Engineer: The target is a bacterial tartronate semialdehyde reductase, with this sequence: MALNIAAMSEALTLATKAGVNPDLVYQAIRGGLAGSTVLDAKAPMVMDRNFKPGFRIDLHIKDLANALDTSHGVGAQLPLTAAVMEMMQALRADGLGTADHSALACYYEKLAKVEVTR

The starting design is a 90-residue minibinder: HKHIDITDVLKRTVKKIDAYFEKQGILSFLNNLNLGEFIQFAQGAAEETVKEMFEEKGPKDQSEEEVIAEAKRITKVIAIFVVVALKANN

Folding the sequences together gives this model.
């Protein structure tokens, strides 16, 4: 889930920065092999600026912490999970701990200096 | 009305791209990925789609060249998104 939301957030931000309406991209791909339940649940939330939880960033951080703690205990490496954890922590520091985890897009928006909208 | 909607072009283009994945196999595609070649393929599919739709509908107030250019620009972004989504899903 976390990696799917990060991938979606990057793609929506890329589309917006490139001057493409992200909803056109979303609508074009959602019914095909690149679609997913996560995409359908969360892409509209981001584009509509609706970050009412769903699933709070605070709760997702706990899940990622459990995954990383387990990986450290067994000697497995989860570098992408660790990166998403740091992104979520940055958003919590900005006061978004109670926002839906689709607000992960805000991390990418801040870097690219765009807002994903439809 | 006799008007080509860019949304319909893009959806139809994605169907051609999905057909490519059905023949290629998603895992084989990802293992042999050349993003530049895939973008060129996707943009070719977009151009083909626009030409087909112009022949089918015969719109009077749209330039085929301008619709192709717009479709290609958007399809480049779609192609990148598709690759990212396929990697995340597989």
């Amino acid at each position: 889930m976390a990696l799917n939301i990060a991938a979606m957030s990057e793609a929506l931000t890329l589309a917006t920065k490139a001057g493409v309406n992200p909803d056109l991209v979303y609508q074009a791909i959602r019914g095909g092999l690149a679609g997913s339940t996560v995409l359908d649940a969360k892409a509209p939330m981001v584009m509509d600026r609706n970050f009412k939880p769903g699933f709070r960033i605070d709760l997702h951080i706990k899940d990622l912490a459990n995954a990383l703690d387990t990986s450290h205990g067994v000697g497995a490496q989860l570098p992408l999970t660790a990166a998403v954890m740091e992104m979520m922590q940055a958003l919590r520091a900005d006061g978004l701990g109670t926002a839906d985890h689709s607000a992960l897009a805000c991390y990418y928006e801040k870097l690219a200096k765009v807002e994903v909208t439809r | 009305h006799k008007h080509i909607d860019i949304t319909d072009v893009l959806k139809r283009t994605v169907k051609k791209i999905d057909a490519y994945f059905e023949k290629q196999g998603i895992l084989s595609f990802l293992n042999n990925l050349n993003l530049g070649e895939f973008i060129q393929f996707a943009q070719g599919a977009a151009e083909e789609t626009v030409k087909e739709m112009f022949e089918e509908k015969g719109p009077k107030d749209q330039s085929e060249e301008e619709v192709i250019a717009e479709a290609k620009r958007i399809t480049k972004v779609i192609a990148i998104f598709v690759v990212v989504a396929l990697k995340a899903n597989n």

How does it sit on the target?

Analyst: Binder helix 4 lies along a mostly hydrophobic surface that includes target A11, L14, V20 and A34. Helix 1 covers target L24, A28 and I29, and several binder side chains gather around L33 in a target loop. These structures and all the binding outcomes are predictions, with no experimental measurements behind them.

Engineer: With that as the parent sequence, what does D18V+I74W do? Binder D18 touches target L33 and hydrogen-bonds to its backbone, while I74 in helix 4 rests on target V20.

Analyst: The pair is predicted to be severely damaging, and the mutant has no reliable placement. Valine cannot make that hydrogen bond and tryptophan may be too bulky, but their effects cannot be separated.

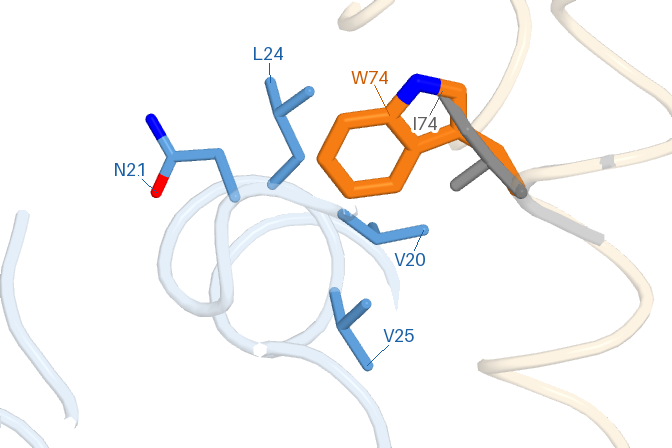
I74W, overlaid on the parent's pose near target V20, L24 and V25, with the old side chain gray, the new one orange and target residues blue. In every panel, a dashed line is a polar contact in that particular model; some don't hold up in repeat predictions, and the text doesn't count them.

Engineer: What about V82I+A88L in helix 4? Binder V82 contacts target A34, and A88 contacts target N4.

Analyst: It is predicted to be tolerated, without a gain, so the parent stays. I82 keeps target A34 and L88 adds target L3, but binder F81, V84 and N89 each lose an interaction, which may cancel any benefit.

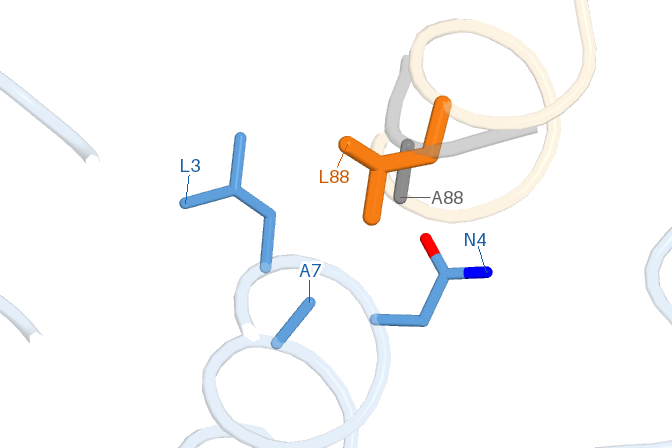
A88L beside target L3, N4 and A7.

Engineer: And I74L alone, at the contact with target V20?

Analyst: That is computed to be unfavorable. No dependable pose emerges, so contacts cannot explain it. Since leucine is the same size, the site may prefer isoleucine's branching near the backbone.

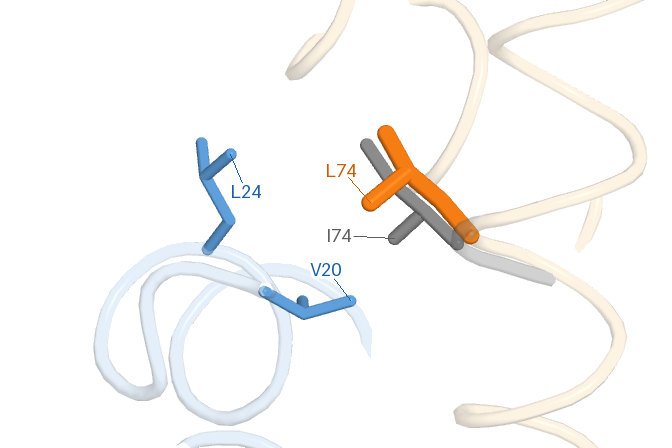
I74L near target V20 and L24.

Engineer: How does V82W fare, where valine meets target A34?

Analyst: Tryptophan is predicted to be tolerated, with no advantage. It reaches target L33 as well as A34, while binder F21 loses L33, so one contact seems to replace another.

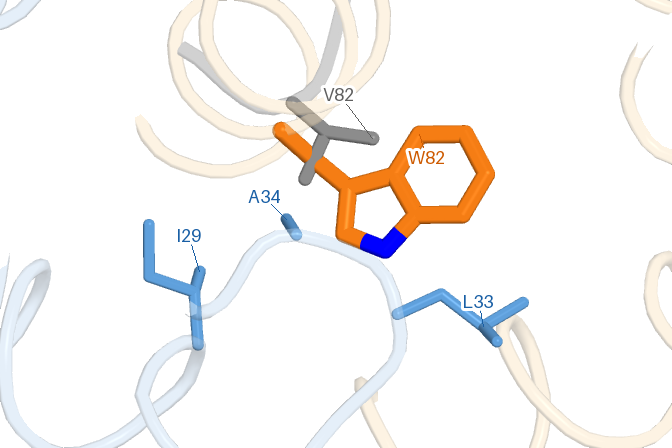
V82W with target I29, L33 and A34.

Engineer: Binder R73 in helix 4 hydrogen-bonds to the backbone of target A18. What happens with R73K?

Analyst: The mutation is computed to be neutral. Lysine gives up the bond and lies against target V20, suggesting that the bond is dispensable or that the new packing compensates.

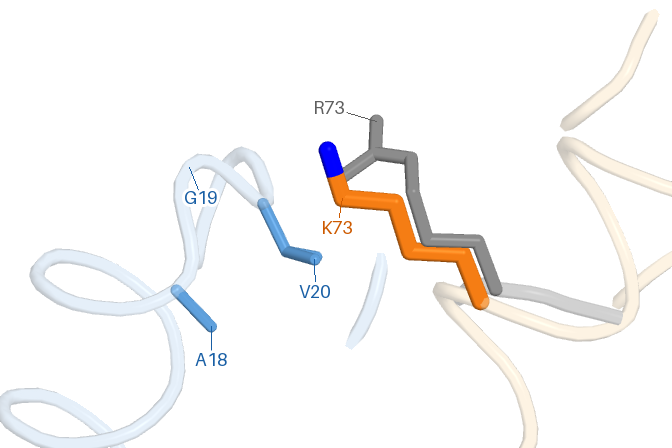
R73K beside target A18, G19 and V20.

Engineer: Consider D18T+E22I in helix 1. D18 bonds to the backbone of target L33, which E22 only grazes.

Analyst: This mutant is computed to be strongly unfavorable, and its position on the target is uncertain. Both mutants lacking D18 fare very badly, hinting that its hydrogen bond matters, though each carries another mutation.

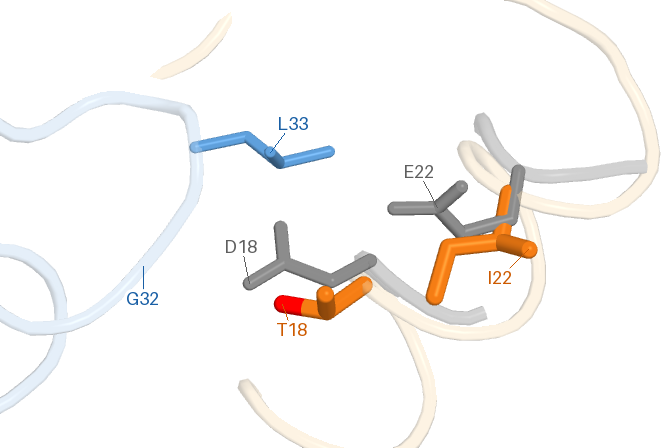
D18T+E22I near target G32 and L33.

Engineer: What does I6E do? That helix 1 isoleucine leans on target L24.

Analyst: It is predicted to be tolerated, and the parent is still the starting design. Glutamate hardly reaches L24, so this hydrophobic contact probably contributes little.

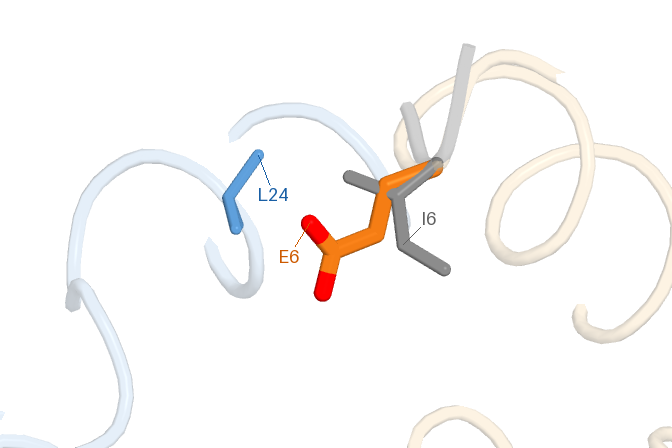
I6E beside target L24.

Engineer: Its neighbor, binder T7, only brushes target L24. How about T7L?

Analyst: T7L is predicted to be advantageous and enters the parent sequence. Leucine settles against target L24, Q27 and A28, although binder K11 loses Q27. The longer nonpolar side chain likely covers a stretch of target helix that threonine leaves open.

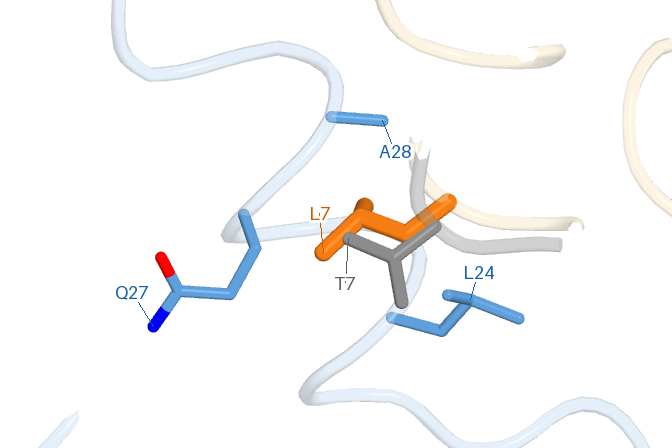
T7L with target L24, Q27 and A28.

Engineer: Farther along helix 1, V14 contacts target A28 and I29. What comes of V14L?

Analyst: Here leucine is predicted to be damaging, so valine stays. The mutant keeps target I29 but loses A28. Compact valine may simply fit better against both.

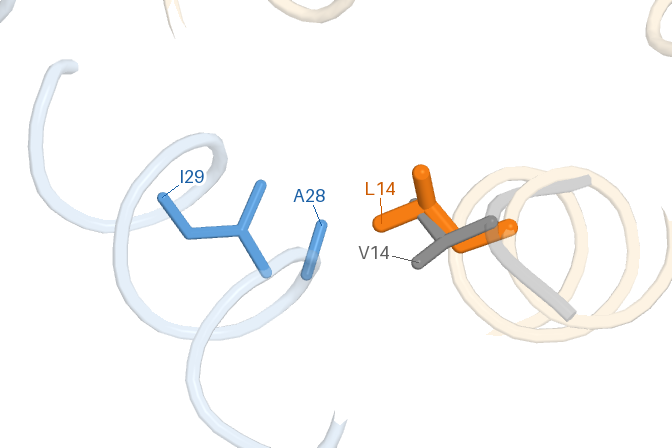
V14L beside target A28 and I29.

Engineer: What about F81A+A85M in helix 4? F81 starts out against target A11, L12, V25, I29 and L39, and A85 against target A34.

Analyst: Together they are computed to be favorable, and both join T7L in the parent sequence. A81 only skims target A11 and V25, while M85 spans target A7, M8, A34 and L39. Binder I26 now packs against target L33 and N89 bonds to the target A34 backbone, though V14 loses target I29. Moving the bulk one helical turn along may suit this hydrophobic surface, but neither mutation can be credited alone.

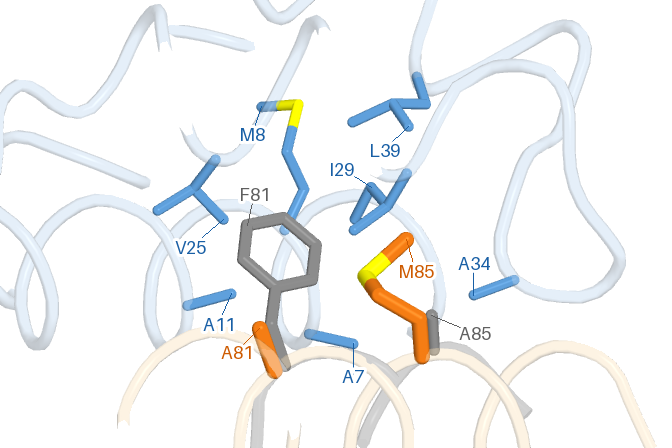
F81A+A85M among target A7, M8, A11, V25, A34 and L39.

Engineer: How does I26V+L33P do? I26 in helix 2 touches target L33. The binder's own L33 is in a loop, with no lasting target contact.

Analyst: The pair is predicted to be tolerated, but is not kept. V26 scarcely meets target L33 and binder F21 loses it, while V14 regains target I29. These shifts may balance, and the proline makes no steady contact either.

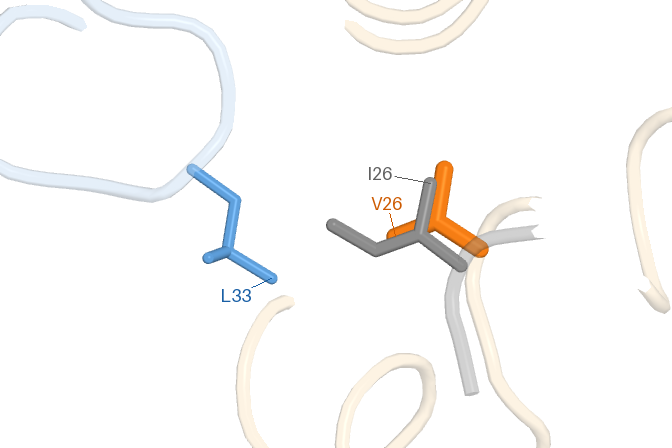
I26V near target L33.

Engineer: Binder F21 in helix 1 also rests on target L33. What does F21R give?

Analyst: A mutant computed to be highly unfavorable. Arginine makes only glancing contact with L33, binder I26 loses it, and N89 loses its bonds to the backbone of target A34 and G35. A charge in this hydrophobic cluster probably unsettles the hold on the whole loop.

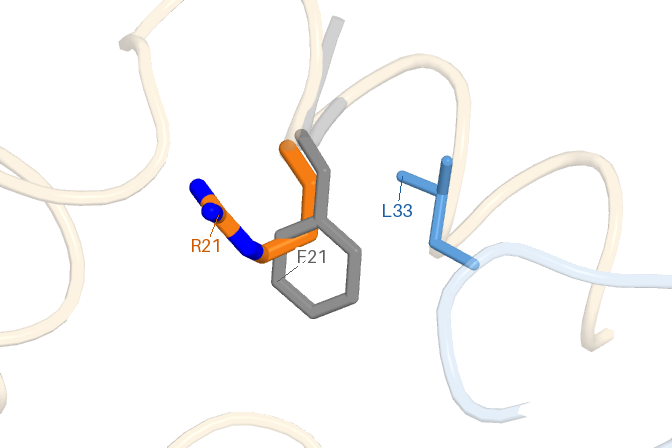
F21R beside target L33.

Engineer: And I26V by itself, at its contact with target L33?

Analyst: It is computed to be neutral, leaving the parent unchanged. The shorter valine largely withdraws from L33, so close packing from this position appears optional.

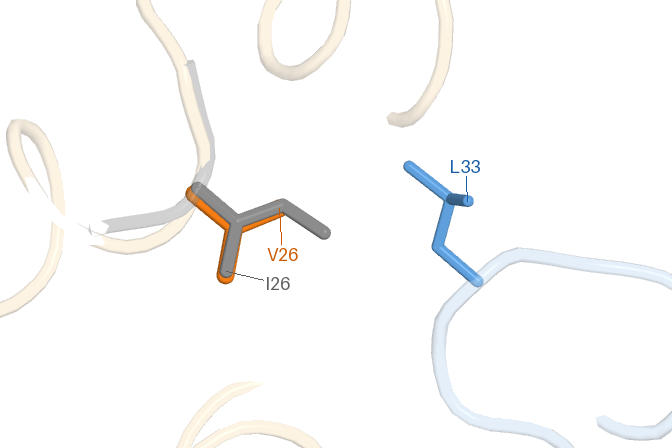
I26V alongside target L33.

Engineer: Binder A81 lies at the edge of contact with target A11 and V25. What about A81L?

Analyst: It is predicted to be very damaging. Leucine engages target A11 and L14, but binder M85 loses target M8. With methionine at 85, a larger residue at 81 may compete for room and shift the helix.

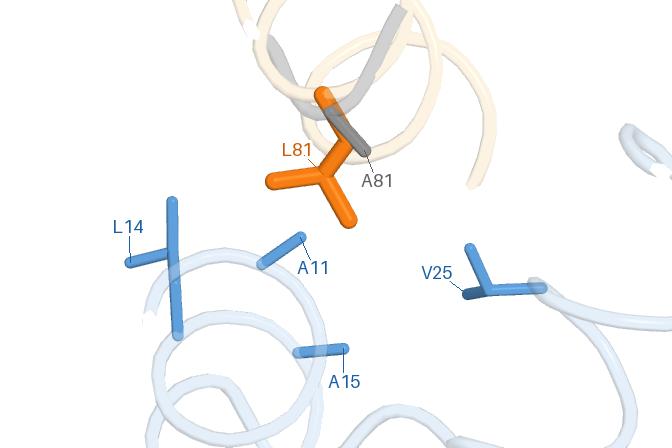
A81L with target A11, L14, A15 and V25.

Engineer: Binder V84 in helix 4 sits against target A7. How does V84K fare?

Analyst: Lysine is predicted to be advantageous and is added to the parent sequence. It lies along target E10 and forms a salt bridge with it. Pairing with this acidic residue beside the hydrophobic surface likely accounts for the gain.

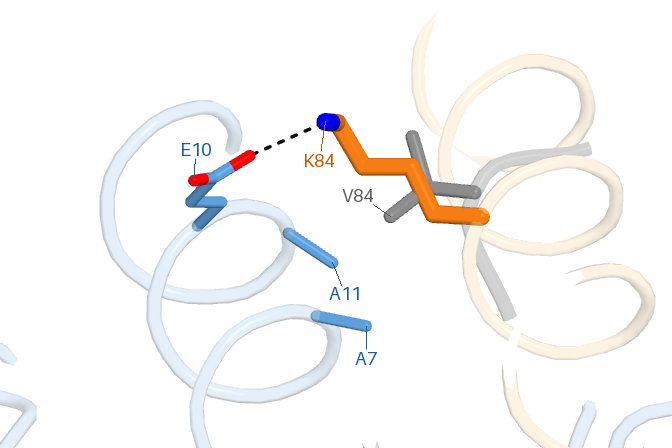
V84K near target A7, E10 and A11.

Engineer: What happens with L86P? That helix 4 leucine contacts target L33.

Analyst: Proline is computed to be strongly unfavorable. It only grazes target N4, L33 and A34. Binder K87 and A88 pick up interactions with target L33, but V82 and N89 lose theirs with target A34, and A88 leaves target N4. Lacking a backbone NH, proline probably distorts the end of the helix.

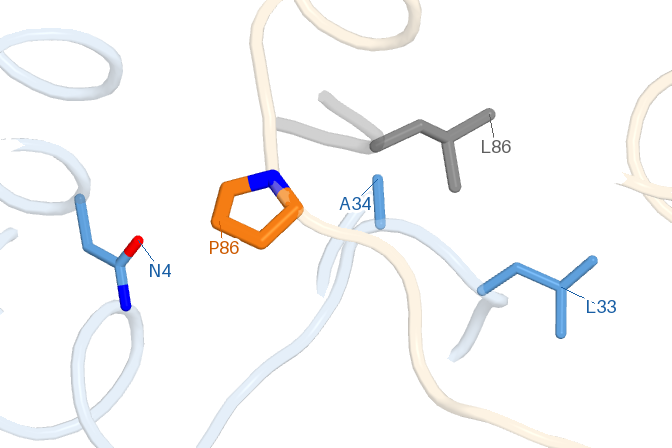
L86P with target N4, L33 and A34.

Engineer: Which design ranks highest overall?

Analyst: T7L+F81A+V84K+A85M, which is predicted to be far better than the start and has a confidently modelled interface: HKHIDILDVLKRTVKKIDAYFEKQGILSFLNNLNLGEFIQFAQGAAEETVKEMFEEKGPKDQSEEEVIAEAKRITKVIAIAVVKMLKANN

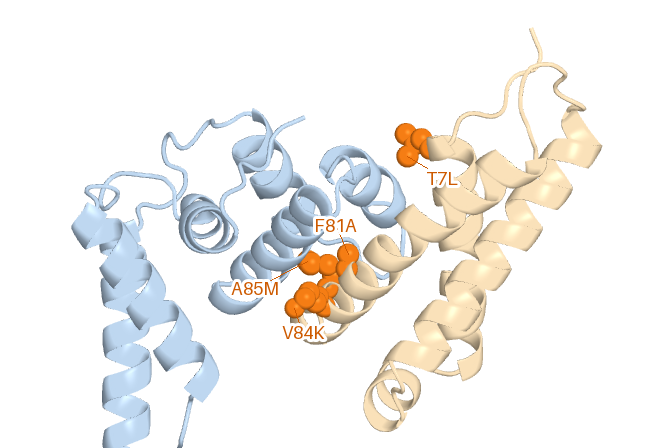
The whole final complex, with the target pale blue, the binder pale orange and side chains that differ from the start as orange spheres.

Engineer: What does this target want from a binder?

Analyst: The predictions favor a closely fitted hydrophobic face with a few polar anchors. On binder helix 4, that means isoleucine at 74 against target V20, a small residue at 81 paired with methionine at 85, and lysine at 84 opposite target E10. Binder V77, I78 and I80 fill out that face, though no mutant probes them. On helix 1, they favor leucine at 7 and valine at 14, both against the target helix around A28.

The target loop from L33 to G35 is held by binder F21 and L86, with hydrogen bonds to its backbone from D18 and N89. The case for those bonds is indirect, since neither residue is mutated alone. Binder positions 6, 26, 73, 82 and 88 accept the substitutions considered, so an added or lost contact need not change predicted binding.

The predictions argue against arginine at 21, proline at 86, leucine at 81 alongside M85, and probably any loss of D18. Even conservative swaps to leucine at 14 and 74 are disfavored, which suggests that side-chain shape matters here as well as hydrophobicity.